Learning a protein target's preferences, one substitution at a time

Picture a protein surface with two different demands side by side. One is a strand, M1 to L5, with exposed backbone and greasy side chains such as I2. The other is a helix carrying a row of lysines, K98, K102, K106 and K110, with S99 and Y103 among them. A binder here has to satisfy a strand's backbone and a band of positive charge at once.

The target is a GCN5-related N-acetyltransferase from Ilyobacter, and the sequence shown may be one domain of it. Enzymes of this family transfer acetyl groups from acetyl-CoA to their substrates.

Target sequence: MIVRLGKIEDVEGIKNLYKNAAYEGSGLPILKNEITREYVEGFVKKAIDSGIIVVAEVEGKIIGELHGCRENFYLFDHVISDINIAVLREYRGMGLGKSLFKYFFKKVNKMKDIMRLEVLVRESNPRAIYFYEKVGFIKEGRLRGRIKNFRDELESDIMMGWVKI

The binder is a minibinder of 81 residues.

Starting binder sequence: SLNINIILKVLEAEYSREGEYYIIEVDVEFEEEEYADQDVIHVFIYKDKDDYLEAKKALEENFEEFKQNYSKLQEFAEKYQ

Predicted starting complex, target first:
Amino acid sequence: MIVRLGKIEDVEGIKNLYKNAAYEGSGLPILKNEITREYVEGFVKKAIDSGIIVVAEVEGKIIGELHGCRENFYLFDHVISDINIAVLREYRGMGLGKSLFKYFFKKVNKMKDIMRLEVLVRESNPRAIYFYEKVGFIKEGRLRGRIKNFRDELESDIMMGWVKI
Amino acid sequence: SLNINIILKVLEAEYSREGEYYIIEVDVEFEEEEYADQDVIHVFIYKDKDDYLEAKKALEENFEEFKQNYSKLQEFAEKYQ
């Protein structure tokens, strides 16, 4: 399998990945019925234009995706935010997340104007928090009641940041 | 004609919820910045230790050829996947 930059031709494959990966406890902040072509095309275009998008594939099938987007406003153009990662359920636990982030960080290090990465991780997901700490993110705050779970209960997110140097 | 930096990163074992896996990563980086969007990581994952050892040995024995000829690494990746 290979890890490479995502491209606009990947939209349908990424949509299929997201529909597979969006389940209770997945960590994706979106429901299956909210995963439309328009939604996926929107973040793919934004990440290509001003951010980073990375895919893992096997024989043309998209099995993993990691992206982050940059704001258009000058005061935030050093920040990549809206970082999301999805891995096909049958490929989870095989280190693909690490491989995707390895590629992502290589791109970030070559982008001299990027100084900060931001992720939001549900407080109830200690495994994801541990993963982000292992790749160099630091907890920066708790956002109370920021997201609803699948039972319509409020949960809190942990803001985690990575700052270059 | 393109300068390619190929980095072999061999892992002996990784652990997952489904058991022990063996992973080899081969980083392919184009030295010219205008071609950096073609950078790729080849990832080889094995459940069978003997398959991993065979792939690892073949990678190590041919690594200098792969550094000189990326198409040979691509052929190898098709064979050992």

In the starting model, binder strand 3 lies along the target's strand: I41 pairs backbone to backbone with the target's V3, and V43 does the same with M1. Binder acids E25, D27, E29 and D39 face the target's lysines, while Y21 rests against M94. All of these structures are computed, and every outcome below is a predicted shift in binding, not one observed in an experiment. Each variant is compared with the incumbent, the best design so far.

Q: Three substitutions come together: E32D in a loop, D51K in helix 2 and E78K in helix 3. What happens when one acid is shortened and two become lysines?

A: Predicted binding is improved, and this variant becomes the incumbent. None of the three residues has a steady target contact before or after. The one gain is elsewhere, where the binder's E25 now lies against the target's K102. The contacts do not explain the result, and no single substitution can take the credit.

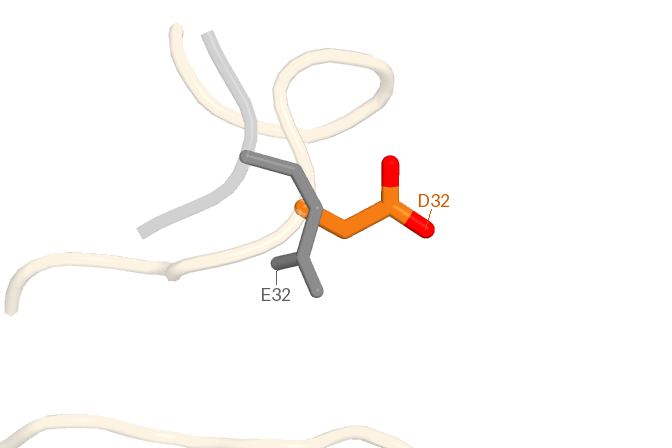
Close-up of E32D, with the old side chain in gray and the new one in orange; no target residue, which would be blue, is close enough to be drawn. Throughout, dashed lines are the polar contacts of just the one model drawn; the text goes by what most predictions agree on, which may be fewer bonds.

Q: What does I4E do, placing an acid in a binder loop where a greasy residue was?

A: The modelled interaction gets stronger, and I4E is carried forward. Neither I4 nor E4 touches the target steadily. Elsewhere, the binder's E14 gains a salt bridge with K102 and E18 settles against M94 and G95, while E25 loses its contact with K102. R17 also no longer sits near the target's R127, a like charge. Because E4 itself reaches nothing, how it helps remains open.

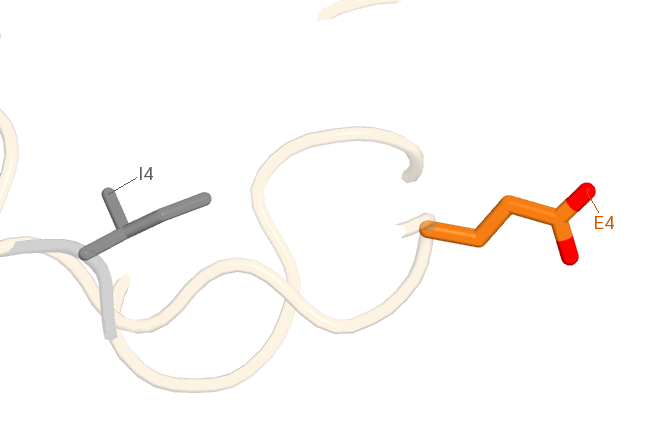
Close-up of I4E, with the old binder laid onto the new pose; no target residue is close enough to be drawn.

Q: How does the binder take E18P in strand 1, D37P in helix 1, V43T in strand 3 and Q81I in the end loop?

A: This variant is expected to hurt badly, so the incumbent stays. E18 had been touching M94 and G95 and forming a salt bridge with K98; P18 does neither. T43 keeps the backbone pairing with M1, and the contacts at 37 and 81 were slight to begin with. Losing the negative charge beside K98 is a likely contributor, though the four changes are not separated.

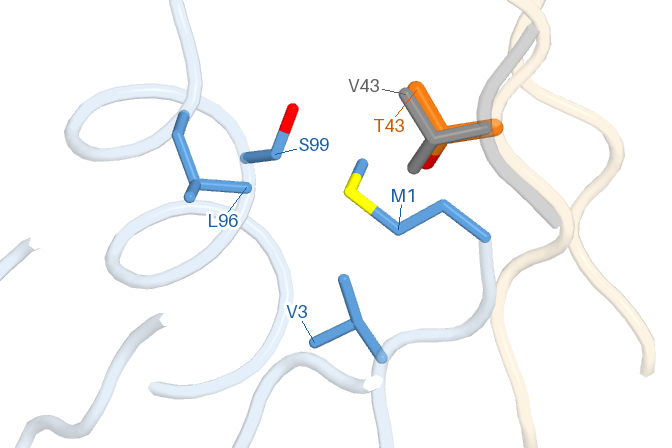
Close-up of V43T, with target residues M1, V3, L96 and S99.

Q: Y80F removes a single hydroxyl from helix 3. Does the interface notice?

A: Predicted binding is essentially unchanged, and the incumbent stays. Neither Y80 nor F80 has a steady target contact, which probably explains why so small a change in polarity goes unnoticed.

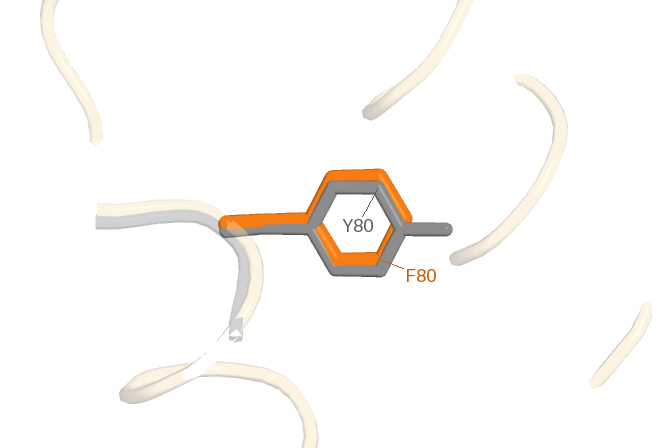
Close-up of Y80F; no target residue is close enough to be drawn.

Q: What if E18R reverses a charge in strand 1, while V40L, I41Q and H42L alter three neighbors in strand 3?

A: The modelled interaction gets much weaker, and the variant is dropped. R18 does find hydrogen bonds, to the backbone of G95 and to S99, but it sits near K98 and K102, where E18 had a salt bridge with K98. Q41 keeps its backbone pairing with V3 but loses contact with K102, and L42 touches I2 less than H42 did. Repulsion between R18 and the lysines is a plausible part of the loss, within a mixed set.

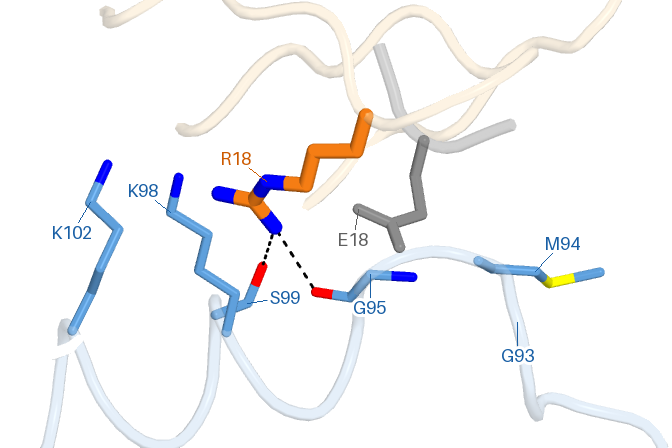
Close-up of E18R, with target residues G93, M94, G95, K98, S99 and K102.

Q: Now E14L and E18Y in strand 1 join E25Q and D27E in strand 2. How much does the acidic face matter?

A: The combination is predicted to diminish binding severely, and the incumbent stays. L14 loses the salt bridge with K102, Y18 loses the one with K98, and Q25 keeps only a faint touch on S99 and K102 in place of a hydrogen bond and a salt bridge. E27 still pairs with K106 and adds K102. Removing three negative charges from a lysine-rich surface probably costs more than E27 gives back.

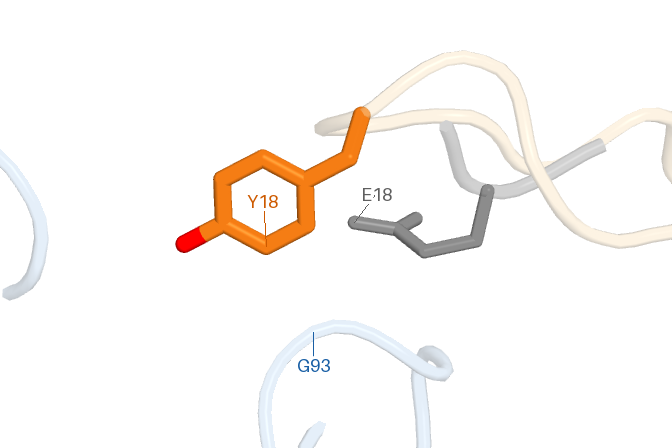
Close-up of E18Y, with the old binder laid onto the new pose and target residue G93.

Q: Can greasy side chains stand in for acids? This variant has E18V in strand 1, E25L in strand 2, Q38D in helix 1 and V40P in strand 3.

A: Predicted binding is greatly reduced, and nothing is carried forward. V18 still rests on M94 and G95 but has no salt bridge with K98. L25 lies against S99 and K102 without polar bonds, and P40 still meets I2. D39 picks up salt bridges with K106 and K107, while E29 loses its own with K106 and K110. The missing charge at 18 may matter most, but this set cannot prove it.

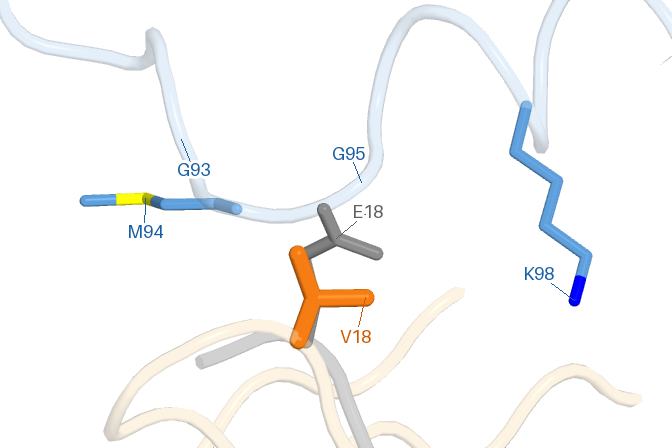
Close-up of E18V, with target residues G93, M94, G95 and K98.

Q: V10S makes one strand 1 position polar. Is that felt at the target?

A: There is no meaningful change in predicted binding, and the incumbent stays. Position 10 has no steady target contact with either residue. The binder's I45 loses its contact with L96, apparently without consequence.

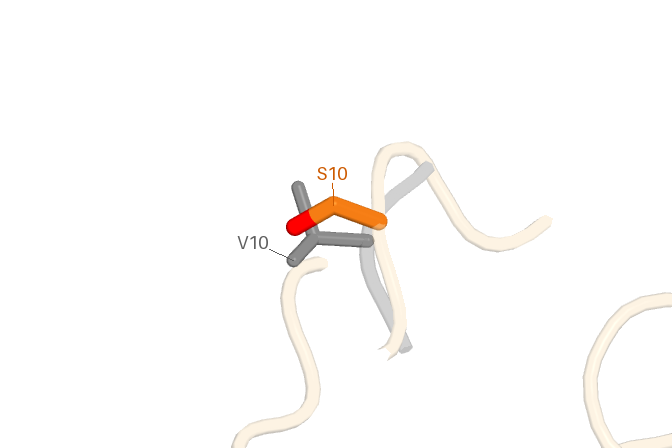
Close-up of V10S; no target residue is close enough to be drawn.

Q: Suppose the changes are gentler: E18D in strand 1, I23A in strand 2, I41L in strand 3 and Q81E in the end loop. Is similar chemistry enough?

A: It is expected to hurt, plainly though not drastically, and the incumbent stays. D18 keeps its touch on G95 but loses M94 and the salt bridge with K98. L41 holds the backbone pairing with V3 and the contact with K102, but gives up Y103. One reading is that aspartate, a shorter acid, falls short of K98; the other changes may contribute.

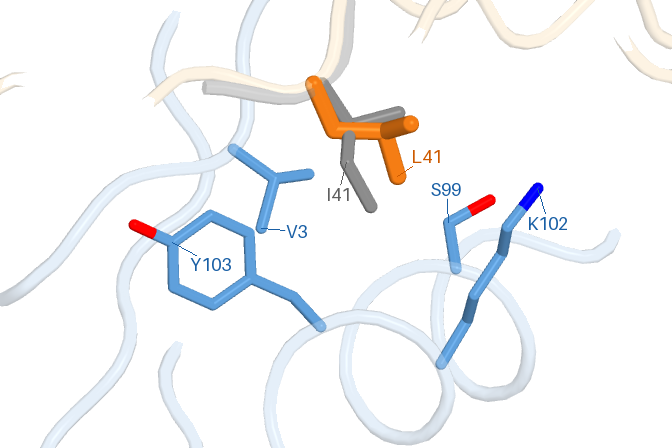
Close-up of I41L, with target residues V3, S99, K102 and Y103.

Q: R17K in strand 1, F30P in strand 2 and Q74L in helix 3 arrive together. Do they disturb the site?

A: Predicted binding is about the same, so the incumbent stays. None of the three touches the target steadily, before or after. D27 loses its salt bridge with K106, while D39 gains one with K107 and the backbone of A36 bonds to K107. A trade of one charge pair for another could explain the balance.

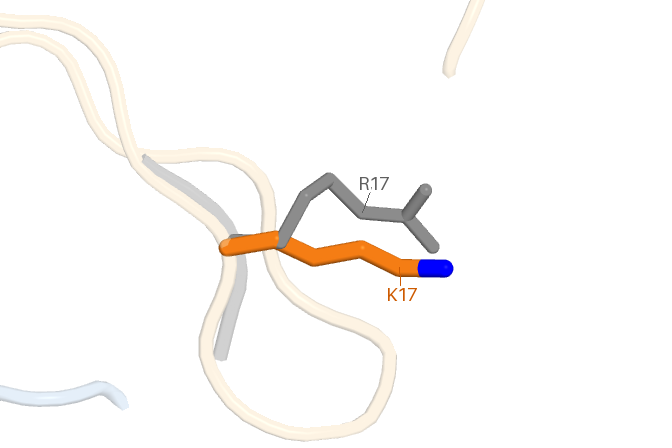
Close-up of R17K; no target residue is close enough to be drawn.

Q: What follows from trimming strand 2 with Y21A, and strand 3 with V40N and V43A?

A: The modelled interaction gets far weaker, and the variant is set aside. Y21 had rested on G93 and M94; A21 only grazes M94. N40 still meets I2, and A43 keeps both its backbone pairing and its contact with M1. Loss of the large aromatic side chain at 21 is the clearest change, though not an isolated one.

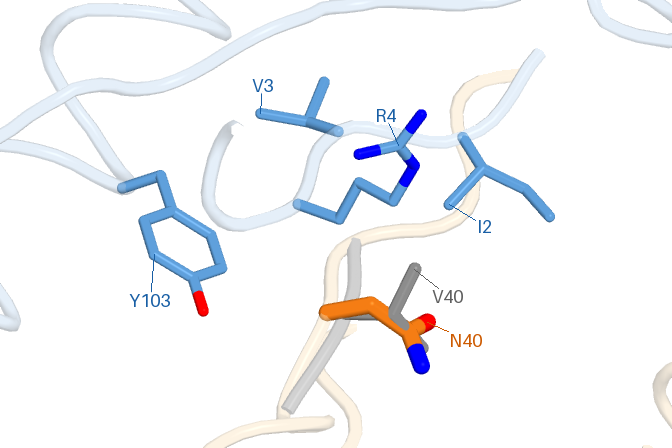
Close-up of V40N, with target residues I2, V3, R4 and Y103.

Q: How does the design respond to F30P in strand 2, V40P and H42F in strand 3, and F66Y in helix 2?

A: Predicted binding holds level, and the incumbent stays. F42 still lies against I2, while P40 touches I2 only lightly. E29 loses its salt bridge with K106, and D39 loses both its backbone bond to Y103 and its salt bridge with K110, though it finds a new hydrogen bond to Y103. Phenylalanine, being greasy, plausibly suits I2 and may offset some of the losses.

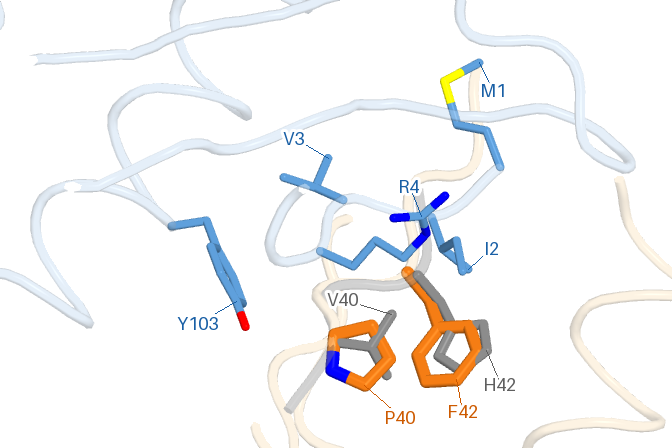
Close-up of V40P and H42F, with target residues M1, I2, V3, R4 and Y103.

Q: Here Y21S and I23L change strand 2, D39V changes a loop and Q81L changes the end loop. Can added grease make up for lost polarity and aromaticity?

A: No, this variant is predicted to diminish binding sharply, and the incumbent stays. S21 keeps only a slight touch on G93 and M94, while L23 gains contact with G95. V39 retains the backbone bond to Y103 but not the salt bridge with K110. The smaller residue at 21 and the missing charge at 39 are both suspects, and the variant does not separate them.

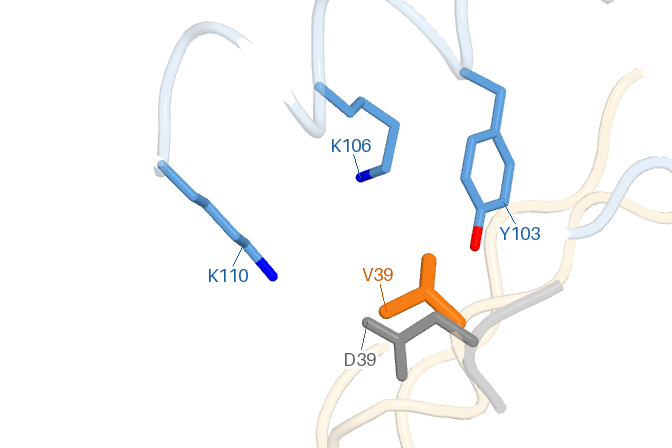
Close-up of D39V, with target residues Y103, K106 and K110.

Q: Bigger side chains come next, with Y21W in strand 2 and I41M and V43Q in strand 3, alongside E29V in strand 2. Does size help?

A: Predicted binding falls heavily, and the incumbent stays. W21 still rests on M94, M41 keeps its backbone pairing with V3, and Q43 even adds a hydrogen bond to S99. V29, however, loses every steady contact, including salt bridges with K106 and K110. That lost charge is the most visible cost, though the other three cannot be cleared.

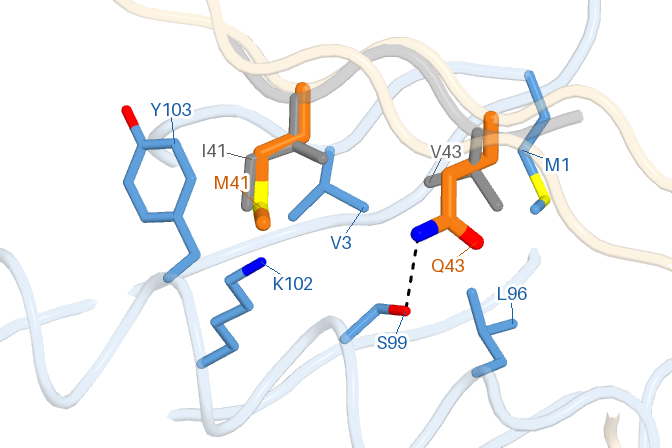
Close-up of I41M and V43Q, with target residues M1, V3, L96, S99, K102 and Y103.

Q: What does E33P do on its own, with a proline placed in helix 1?

A: Predicted binding is unchanged to any useful degree, and the incumbent stays. Neither residue touches the target steadily, which fits the flat result. Only the contact between the binder's I45 and L96 disappears.

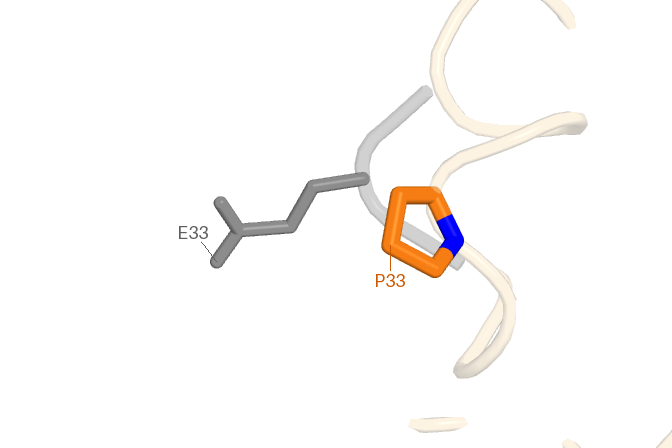
Close-up of E33P; no target residue is close enough to be drawn.

Q: E33P returns, now with E25L in strand 2, H42Y in strand 3 and E61A in helix 2. What does the group do?

A: It is predicted to boost binding, and it becomes the incumbent. L25 barely meets S99 and K102, so a hydrogen bond and a salt bridge are lost. Y42 lies against I2 as H42 did, and the side chain of Q81 gains a hydrogen bond to the backbone of M1. Positions 33 and 61 make no steady contact. The larger aromatic ring at 42 may suit I2 better, but the gain belongs to the group.

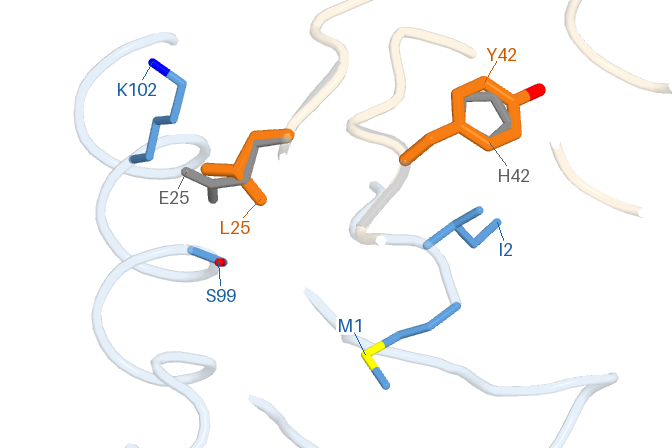
Close-up of E25L and H42Y, with target residues M1, I2, S99 and K102.

This last incumbent is the overall best, and its predicted binding is far better than the starting design's. The model of its interface is confident, but it is still a model.

Final binder sequence: SLNENIILKVLEAEYSREGEYYIILVDVEFEDPEYADQDVIYVFIYKDKDKYLEAKKALEANFEEFKQNYSKLQEFAKKYQ

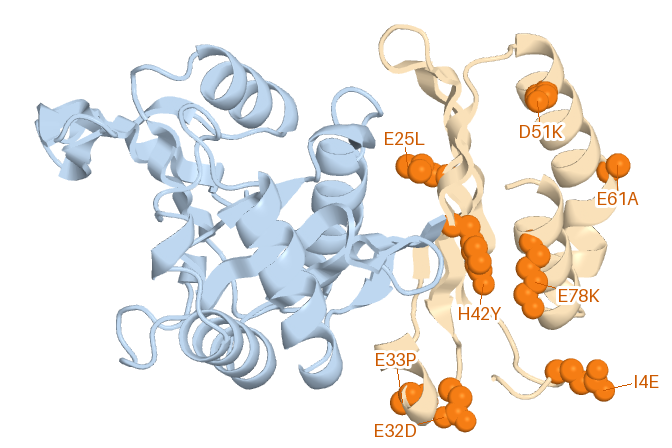
The whole final complex, with the target in pale blue, the binder in pale orange and the side chains that differ from the start as orange spheres.

What does this target want from a binder? The predictions favor a strand that pairs with the target's M1 and V3, with acids facing its lysines. At 41 and 43, isoleucine and valine remain the best choices tried. Their replacements keep the backbone pairing yet appear only in weaker variants, so pairing alone is not enough. At 42, an aromatic residue against I2 looks favorable: tyrosine is in the final design and phenylalanine is tolerated, while leucine appears only in a much weaker mixture. Valine at 40 is a sound default, though proline is tolerated in one combination.

For charge, glutamate at 18 is the best supported. Proline, arginine, tyrosine, valine and aspartate all coincide with losses, always in company. Acids at 27, 29 and 39 also suit the lysines, although individual salt bridges there can shift or vanish without a predicted penalty. Position 25 is the exception, since leucine appears in both a much weaker variant and the final design. At 21, tyrosine suits M94; small replacements accompany large losses, and tryptophan is unresolved.

The things to avoid are a positive charge at 18, the removal of several acids at once, and shrinking Y21. Away from the interface, the changes tested alone at 10, 33 and 80 are neutral, yet I4E helps without touching the target, so distant positions still deserve testing.